# Substitutions in a nanobody against ferric uptake regulation protein

The target was the ferric uptake regulation protein from Alcanivoracaceae.

Target sequence: MADNREAQLDIAQRRCEARGLRLTPQRRQVMALLLGHEAPVSAYDLLDELQREHQPGAKPPTIYRALDFLVSAGLAHRLASTNRYLACDHLACDHGHEAGTLFLVCDECGVVREAPMDSPLRRQLNRSLDREGFHADAQPLEMHGRCDRCG

Starting nanobody, numbered sequentially rather than by an antibody scheme: QVQLVESGGGLVQAGGSLRLSCAASGLTGGIELMGWFRQAPGKEREFVAAINRGGRTYYADSVKGRFTISRDNSKNTQYLQMNSLKPEDTAVYYCAAFTFPSSGSGGLTEYWGQGTQVTVSS

Modelled complex:
């Protein structure tokens, strides 16, 4: 776990540098905490961890600003339905996942998986929305249900 | 348009109390975090207290045990009860709100009030 986390952090660092973004020591620390969670985690639980493990003087805006950076940099995702965060599963790939990304949330065990939405399904969805006169935002879709292991 | 309106500042003797209020209007989404910062003359703005949407509170060490923050989500209003005030608490107090867009597009937005003066005399 810890060795894999350090490798993921190095990937995140290099990805930021390639884009002219700065993964400051504080942002790196928040990313490390996020990588230690298998299920989505709240900003305030991450703040408690940050205060306890690294920065006793960390203030609430610190965690929100760091998480906002990580999401905007494509290193993390915010689940809008719960305001919880998870590290991006695909740190090695340089895909913008907002359009065509589906989050599969198991309400029983809390596991969240990123799944692609293929082009035919996306086109059908867009046609249905067009018939309703609706234009969806580019954010990922969240599907709540139960995974095979819980079902 | 979003506005934060502070009230409740003023002059008080050391050991006294003040209650600050901050009402937020014009928001289309929920406020994730509300809080207070202060700035004394010649000093940088510093964190005082904050409260998140779920009601969890945070305080600077210098005010713990003396200040209490609360919020009324139905009114988008936060309150800072300041007890046992000291001359060191003299500052302009700023209300802040941290929000996400209701549509989910876009990132964190920070709103700041104009500030209210708190003066604690000995």
């Amino acid at each position: 776990m810890a060795d894999n986390r350090e490798a993921q952090l190095d990937i995140a660092q290099r990805r930021c540098e390639a884009r002219g973004l700065r993964l400051t020591p504080q942002r790196r620390q928040v990313m490390a905490l996020l990588l230690g969670h298998e299920a989505p985690v709240s900003a305030y639980d991450l703040l408690d961890e940050l205060q306890r493990e690294h920065q006793p003087g960390a203030k609430p805006p610190t965690i929100y600003r760091a998480l906002d950076f990580l999401v905007s940099a494509g290193l993390a995702h915010r689940l809008a339905s719960t305001n919880r965060y998870l590290a991006c599963d695909h740190l090695a790939c340089d895909h913008g996942h907002e359009a065509g990304t589906l989050f599969l949330v198991c309400d029983e065990c809390g596991v969240v998986r990123e799944a692609p939405m293929d082009s035919p399904l996306r086109r059908q969805l867009n046609r249905s929305l067009d018939r309703e006169g609706f234009h969806a935002d580019a954010q990922p879709l969240e599907m709540h249900g139960r995974c095979d292991r819980c079902g | 348009q979003v506005q934060l309106v502070e009230s409740g500042g003023g002059l008080v003797q050391a050991g006294g109390s003040l209650r600050l209020s901050c009402a937020a209007s014009g928001l289309t989404g929920g406020i994730e975090l509300m809080g207070w910062f202060r700035q004394a003359p010649g000093k940088e703005r510093e964190f005082v207290a904050a409260i998140n949407r779920g009601g969890r509170t945070y305080y600077a060490d210098s005010v713990k045990g003396r200040f209490t923050i609360s919020r009324d989500n139905s009114k988008n209003t936060q309150y800072l009860q300041m007890n046992s005030l000291k001359p060191e608490d003299t500052a302009v107090y700023y209300c802040a709100a941290f929000t996400f867009p209701s549509s989910g597009s876009g990132g964190l937005t920070e709103y700041w009030g104009q500030g209210t003066q708190v003066t604690v005399s000995s």

Every structure and binding outcome described here was computed, and none was measured.

## S105K and E110Q

The variant combining S105K and E110Q was predicted to have far lower affinity than the starting design, which remained the baseline. In the binder's CDR3, Glu110 had formed a salt bridge with target Arg65, while Ser105 had only grazed target Asp137 and Gln139. The variant could not be placed reliably on the target. Glutamine resembles glutamate in size but lacks its charge, so loss of the salt bridge was a plausible cause, although the two substitutions were not separated.

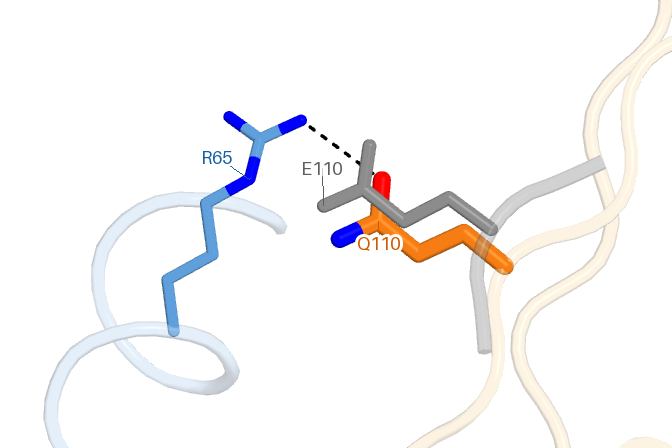
The E110Q site beside target Arg65, with the old side chain in gray, the new one in orange and the target residue in blue. Each close-up shows one of several predicted models, with close polar atoms joined by dashes; the discussion ignores those that don't recur across predictions.

## F100E

With F100E, the complex was predicted to form far less readily, and the substitution was dropped. Binder Phe100, in CDR3, had rested against target Arg78. A glutamate might seem a natural partner for arginine, yet no dependable bound structure emerged. The site probably needed a nonpolar surface against the long arginine side chain more than it needed an opposite charge.

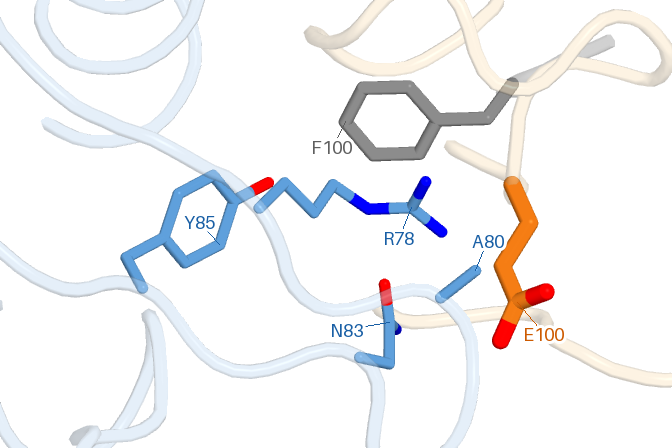
The F100E site with target Arg78, Ala80, Asn83 and Tyr85.

## Y58S and F98H

Predicted affinity after Y58S and F98H was reduced, so the baseline stood. Binder Tyr58, in CDR2, had covered target Leu47 and Pro60, and binder Phe98, in CDR3, had lain against target Pro61. The variant's position on the target was uncertain. Both substitutions put smaller, more polar side chains at a nonpolar patch, and this variant alone could not show which mattered.

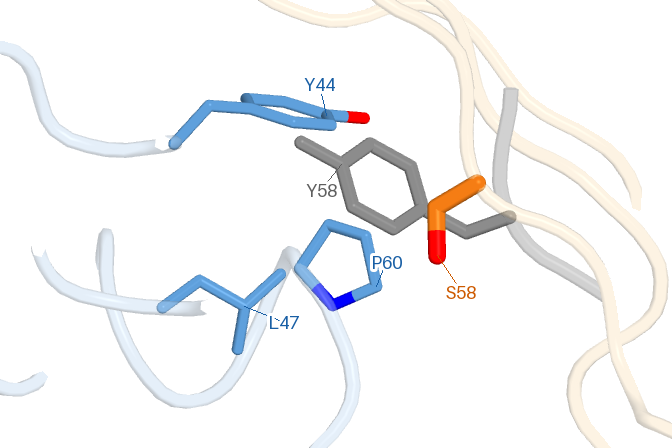
The Y58S site with target Tyr44, Leu47 and Pro60.

## R56H

R56H was an affinity-enhancing change in the prediction, and this variant became the baseline. Binder Arg56, in CDR2, had touched target Tyr44 and formed salt bridges with target Asp45 and Asp48. Histidine gave up both bridges but kept the tyrosine contact, and binder Tyr58 now reached that tyrosine too. Exposed salt bridges often contribute little because water competes for the charges, so better packing around target Tyr44 may have outweighed their loss.

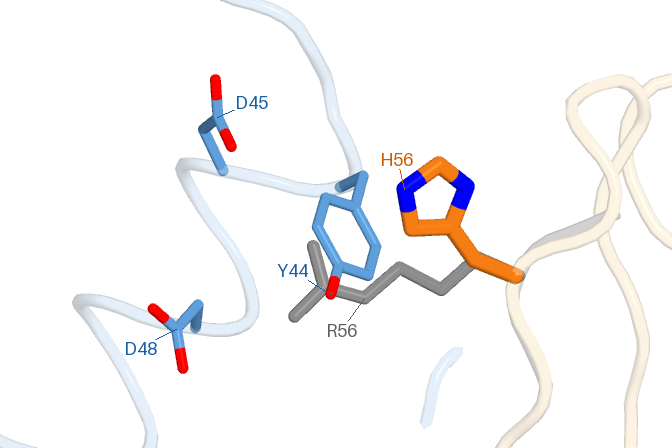
The R56H site with target Tyr44, Asp45 and Asp48.

## F98Y

When the binder carried F98Y, its complex was expected to form about as readily as the baseline's, and Phe98 was retained. Either ring lay against target Pro61. Aromatic faces pair well with proline rings, and the added hydroxyl apparently neither disturbed that pairing nor found a useful partner.

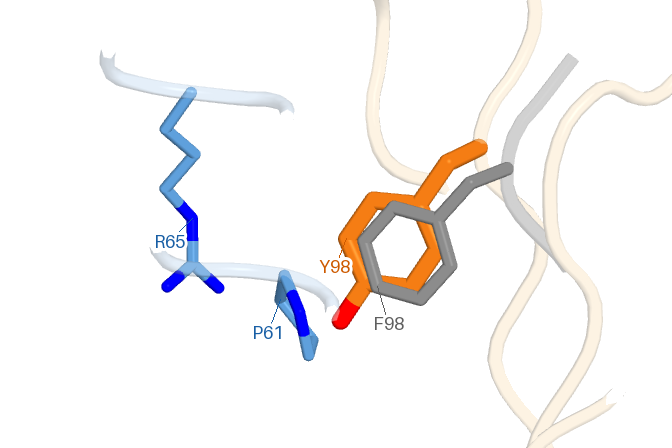
The F98Y site with target Pro61 and Arg65.

## F98D and G104L

Computed affinity after F98D and G104L was greatly reduced, and neither was kept. In CDR3, binder Phe98 had contacted target Pro61, and the backbone of binder Gly104 had hydrogen-bonded to target Gln139. No trustworthy arrangement was found for the variant. Aspartate replaced a ring with a charge that is costly to bury, while leucine added bulk and restricted the loop's backbone. Either or both could have been responsible.

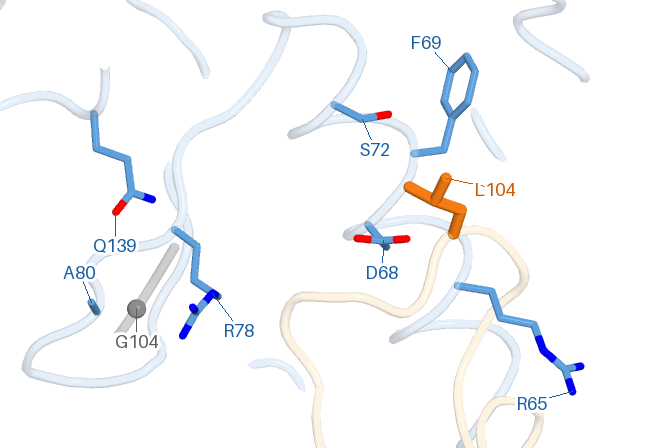
The G104L site, with the variant laid onto the earlier design's pose, among target Arg65, Asp68, Phe69, Ser72, Arg78, Ala80 and Gln139.

## Y58W

Y58W was modelled as roughly affinity-neutral, leaving the baseline in place. Like the tyrosine before it, binder Trp58 contacted target Tyr44, Leu47 and Pro60. The larger ring fitted but reached no new partner, which may explain why it added little.

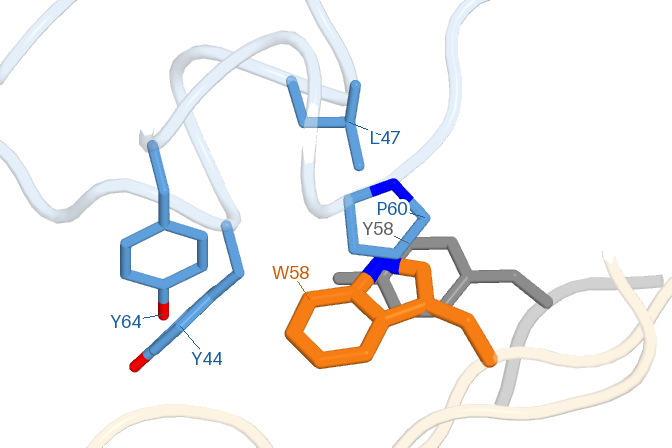
The Y58W site with target Tyr44, Leu47, Pro60 and Tyr64.

## E110K

With E110K, the complex was predicted to form much less readily, so Glu110 stayed. The substitution removed the binder's salt bridge to target Arg65, and the variant had no well-defined binding position. Lysine would bring a positive charge toward the arginine, probably turning attraction into repulsion.

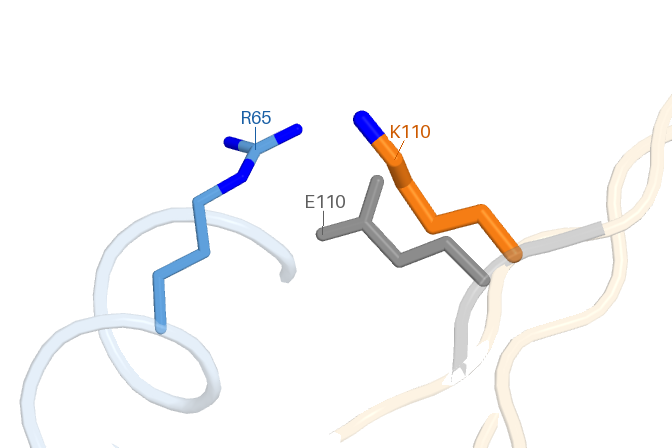
The E110K site with target Arg65.

## Y58S

Predicted affinity after Y58S alone was essentially unchanged, and the baseline was kept. Binder Ser58 still touched target Pro60 but no longer reached target Tyr44 or Leu47, so those ring contacts appeared dispensable. This pointed to F98H as the likelier cause of the earlier loss with Y58S and F98H, although that pair had been tested before R56H was adopted.

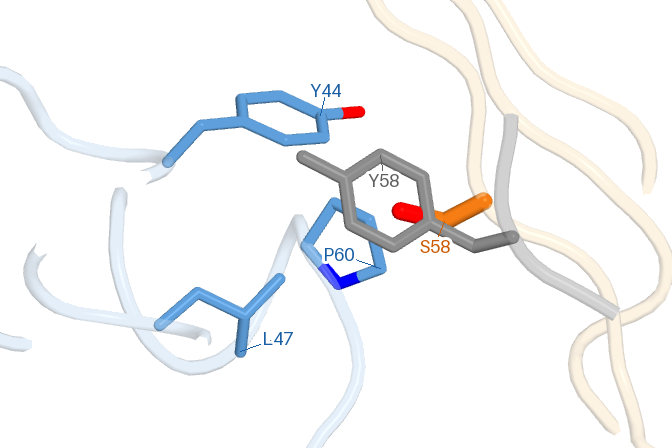
The Y58S substitution beside target Tyr44, Leu47 and Pro60.

## Y58W and G107R

Together, Y58W and G107R were predicted to enhance affinity, and both entered the baseline. Binder Trp58 kept the tyrosine's contacts with target Tyr44, Leu47 and Pro60. In CDR3, binder Gly107 had scarcely reached target Asp68, whereas Arg107 formed a salt bridge with it and lay against both it and target Ser72. Because Y58W alone had been neutral on the same baseline, the gain most likely came from the arginine engaging this acidic spot on the target helix.

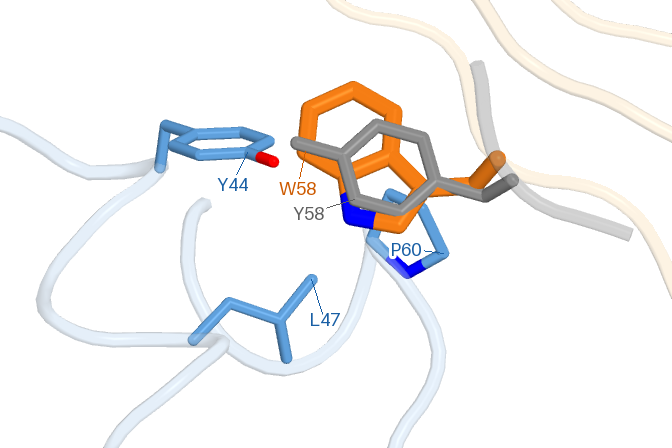
The Y58W site in the double variant, with target Tyr44, Leu47 and Pro60.

## F100L

With F100L, the complex was expected to form more readily, and the substitution was carried forward. Binder Leu100 preserved the contact with target Arg78 and added one with target Asn83. The backbones of binder Pro101 and Ser103 gained hydrogen bonds to target Arg78, and binder His56 gained one to target Tyr44. Leucine, nonpolar unlike glutamate and smaller than phenylalanine, may have let CDR3 settle more closely around the arginine.

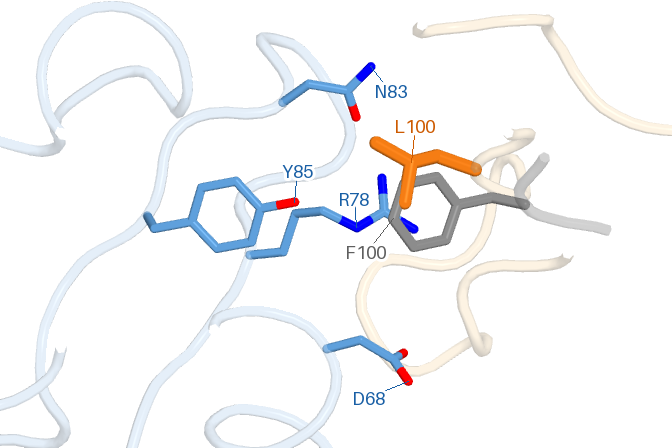
The F100L site with target Asp68, Arg78, Asn83 and Tyr85.

## H56I

Modelled affinity after H56I was about the same, and His56 remained. Binder Ile56 still leaned on target Tyr44 but could not hydrogen-bond to it, and binder Ala50 lost its contact with target Pro60. The hydrogen bond therefore seemed optional. Taken with R56H, this suggested that a compact, largely uncharged side chain suited position 56.

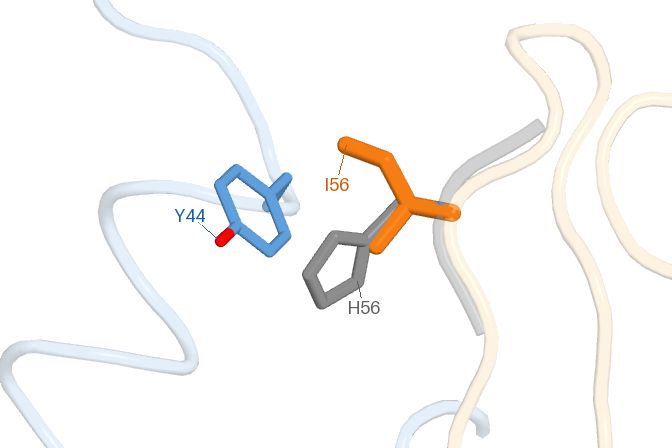
The H56I site with target Tyr44.

## E110L

E110L was computed to be a strongly affinity-reducing change and was discarded. In place of the salt bridge, binder Leu110 made only glancing contact with target Arg65. Binder Leu108 also lost touch with that arginine, and binder Ser103 lost its hydrogen bond to target Gln139. Since leucine introduced no repelling charge, simply removing the carboxylate appeared to be enough, consistent with the glutamine and lysine variants.

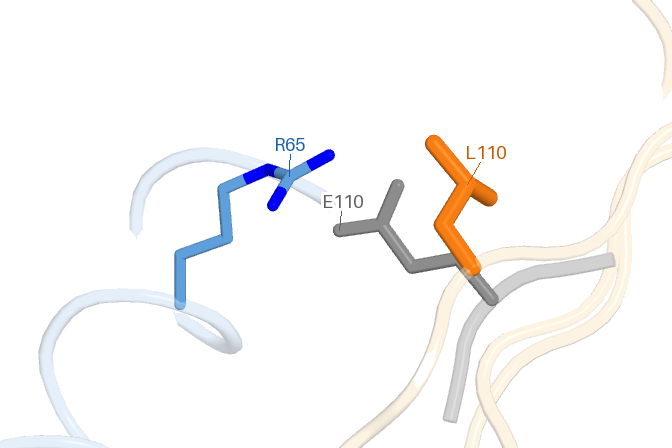
The E110L site with target Arg65.

## N52M

After N52M, the complex was predicted to form about as readily as before, and the baseline did not change. Binder Asn52, in CDR2, had only brushed target Tyr44 and Tyr64. Methionine made fuller contact with target Tyr44, but binder His56 lost its hydrogen bond to that residue. The two effects may have cancelled, or both may have been small.

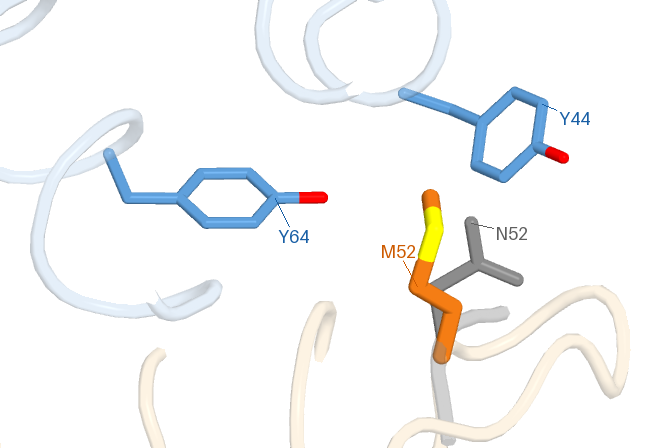
The N52M site with target Tyr44 and Tyr64.

## E32R

Expected affinity after E32R was reduced, so Glu32 was kept. This CDR1 glutamate had lain against target Tyr64 and hydrogen-bonded to it. Arginine kept the packing and bonded to target Asn83 instead, but brought its positive charge close to target Arg78. Binder Pro101 and Ser103 lost their backbone hydrogen bonds to Arg78, and binder His56 lost its bond to target Tyr44. Repulsion plausibly unsettled the arrangement around the target arginine.

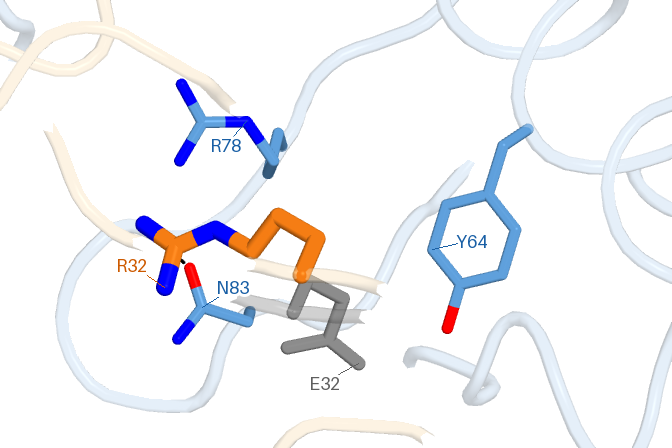
The E32R site with target Tyr64, Arg78 and Asn83.

## L33W and L108I

The pairing of L33W and L108I sharply reduced predicted affinity, and neither was adopted. Binder Trp33, in CDR1, touched the same target residues as the leucine had: Pro60, Pro61 and Tyr64. Binder Ile108, in CDR3, kept its contacts with target Tyr64 and Asp68, including the backbone hydrogen bond to Asp68, but lost target Arg65.

Contacts also shifted elsewhere. Target Tyr44 parted from binder His56 and met binder Glu32 and Asn52, while binder Leu100 exchanged target Arg78 for Tyr64. The bulk of tryptophan or the different branching of isoleucine may have distorted the fit, but their effects could not be told apart.

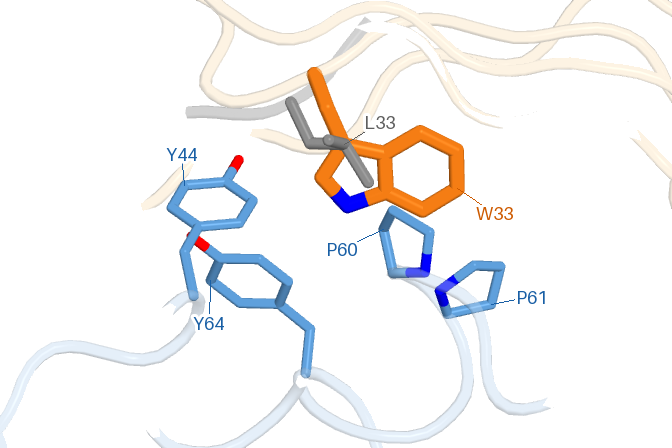
The L33W site with target Tyr44, Pro60, Pro61 and Tyr64.

## P101V

With P101V, the complex was predicted to form less readily, and Pro101 was retained. The backbone of this CDR3 proline had hydrogen-bonded to target Arg78, whereas valine made no consistent contact with the target. Binder Ser103 also lost its hydrogen bonds to target Arg78 and Gln139, and binder Glu32 lost its bond to target Tyr64. Proline's rigid ring had probably held the loop in a shape that presented its backbone to the target.

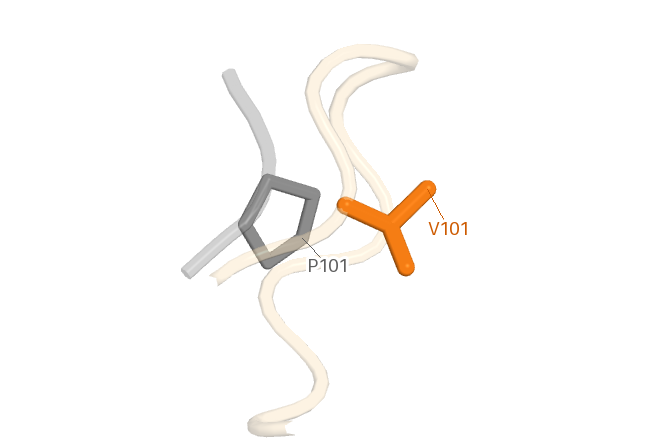
The P101V site, with the old binder laid onto the new pose and no target residue near enough to be drawn.

## The final design: R56H, Y58W, F100L and G107R

The best design carried R56H, Y58W, F100L and G107R. It was predicted to bind far better than the starting nanobody, with moderate confidence in the modelled interface.

Final sequence: QVQLVESGGGLVQAGGSLRLSCAASGLTGGIELMGWFRQAPGKEREFVAAINRGGHTWYADSVKGRFTISRDNSKNTQYLQMNSLKPEDTAVYYCAAFTLPSSGSGRLTEYWGQGTQVTVSS

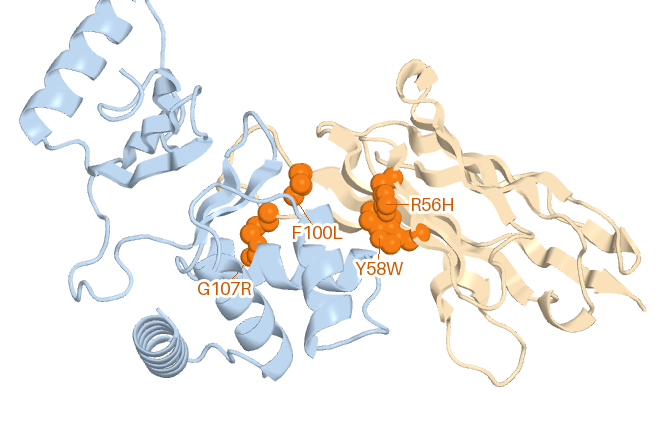
The whole final complex, with the target in pale blue, the binder in pale orange and the side chains that differ from the start as orange spheres.

## What this target wants from a binder

The predictions favored specific charge pairs: binder Glu110 against target Arg65, and binder Arg107 against target Asp68. Every variant lacking Glu110 fared far worse. Near target Arg78, however, they favored a moderately sized nonpolar side chain, leucine, at binder position 100, followed by Pro101, with the loop's backbone supplying hydrogen bonds. Glutamate at binder position 100 and arginine at 32 were choices to avoid.

Around target Pro60, Pro61 and Tyr64, the predictions favored keeping phenylalanine or tyrosine at binder position 98 and leucines at 33 and 108. The warnings against histidine or aspartate at 98, tryptophan at 33, leucine at 104 and isoleucine at 108 all came from paired substitutions, so they were less certain.

The binder's CDR2 was more permissive. The predictions favored histidine or isoleucine over arginine at position 56, beside target Tyr44, while accepting asparagine or methionine at 52 and serine, tyrosine or tryptophan at 58.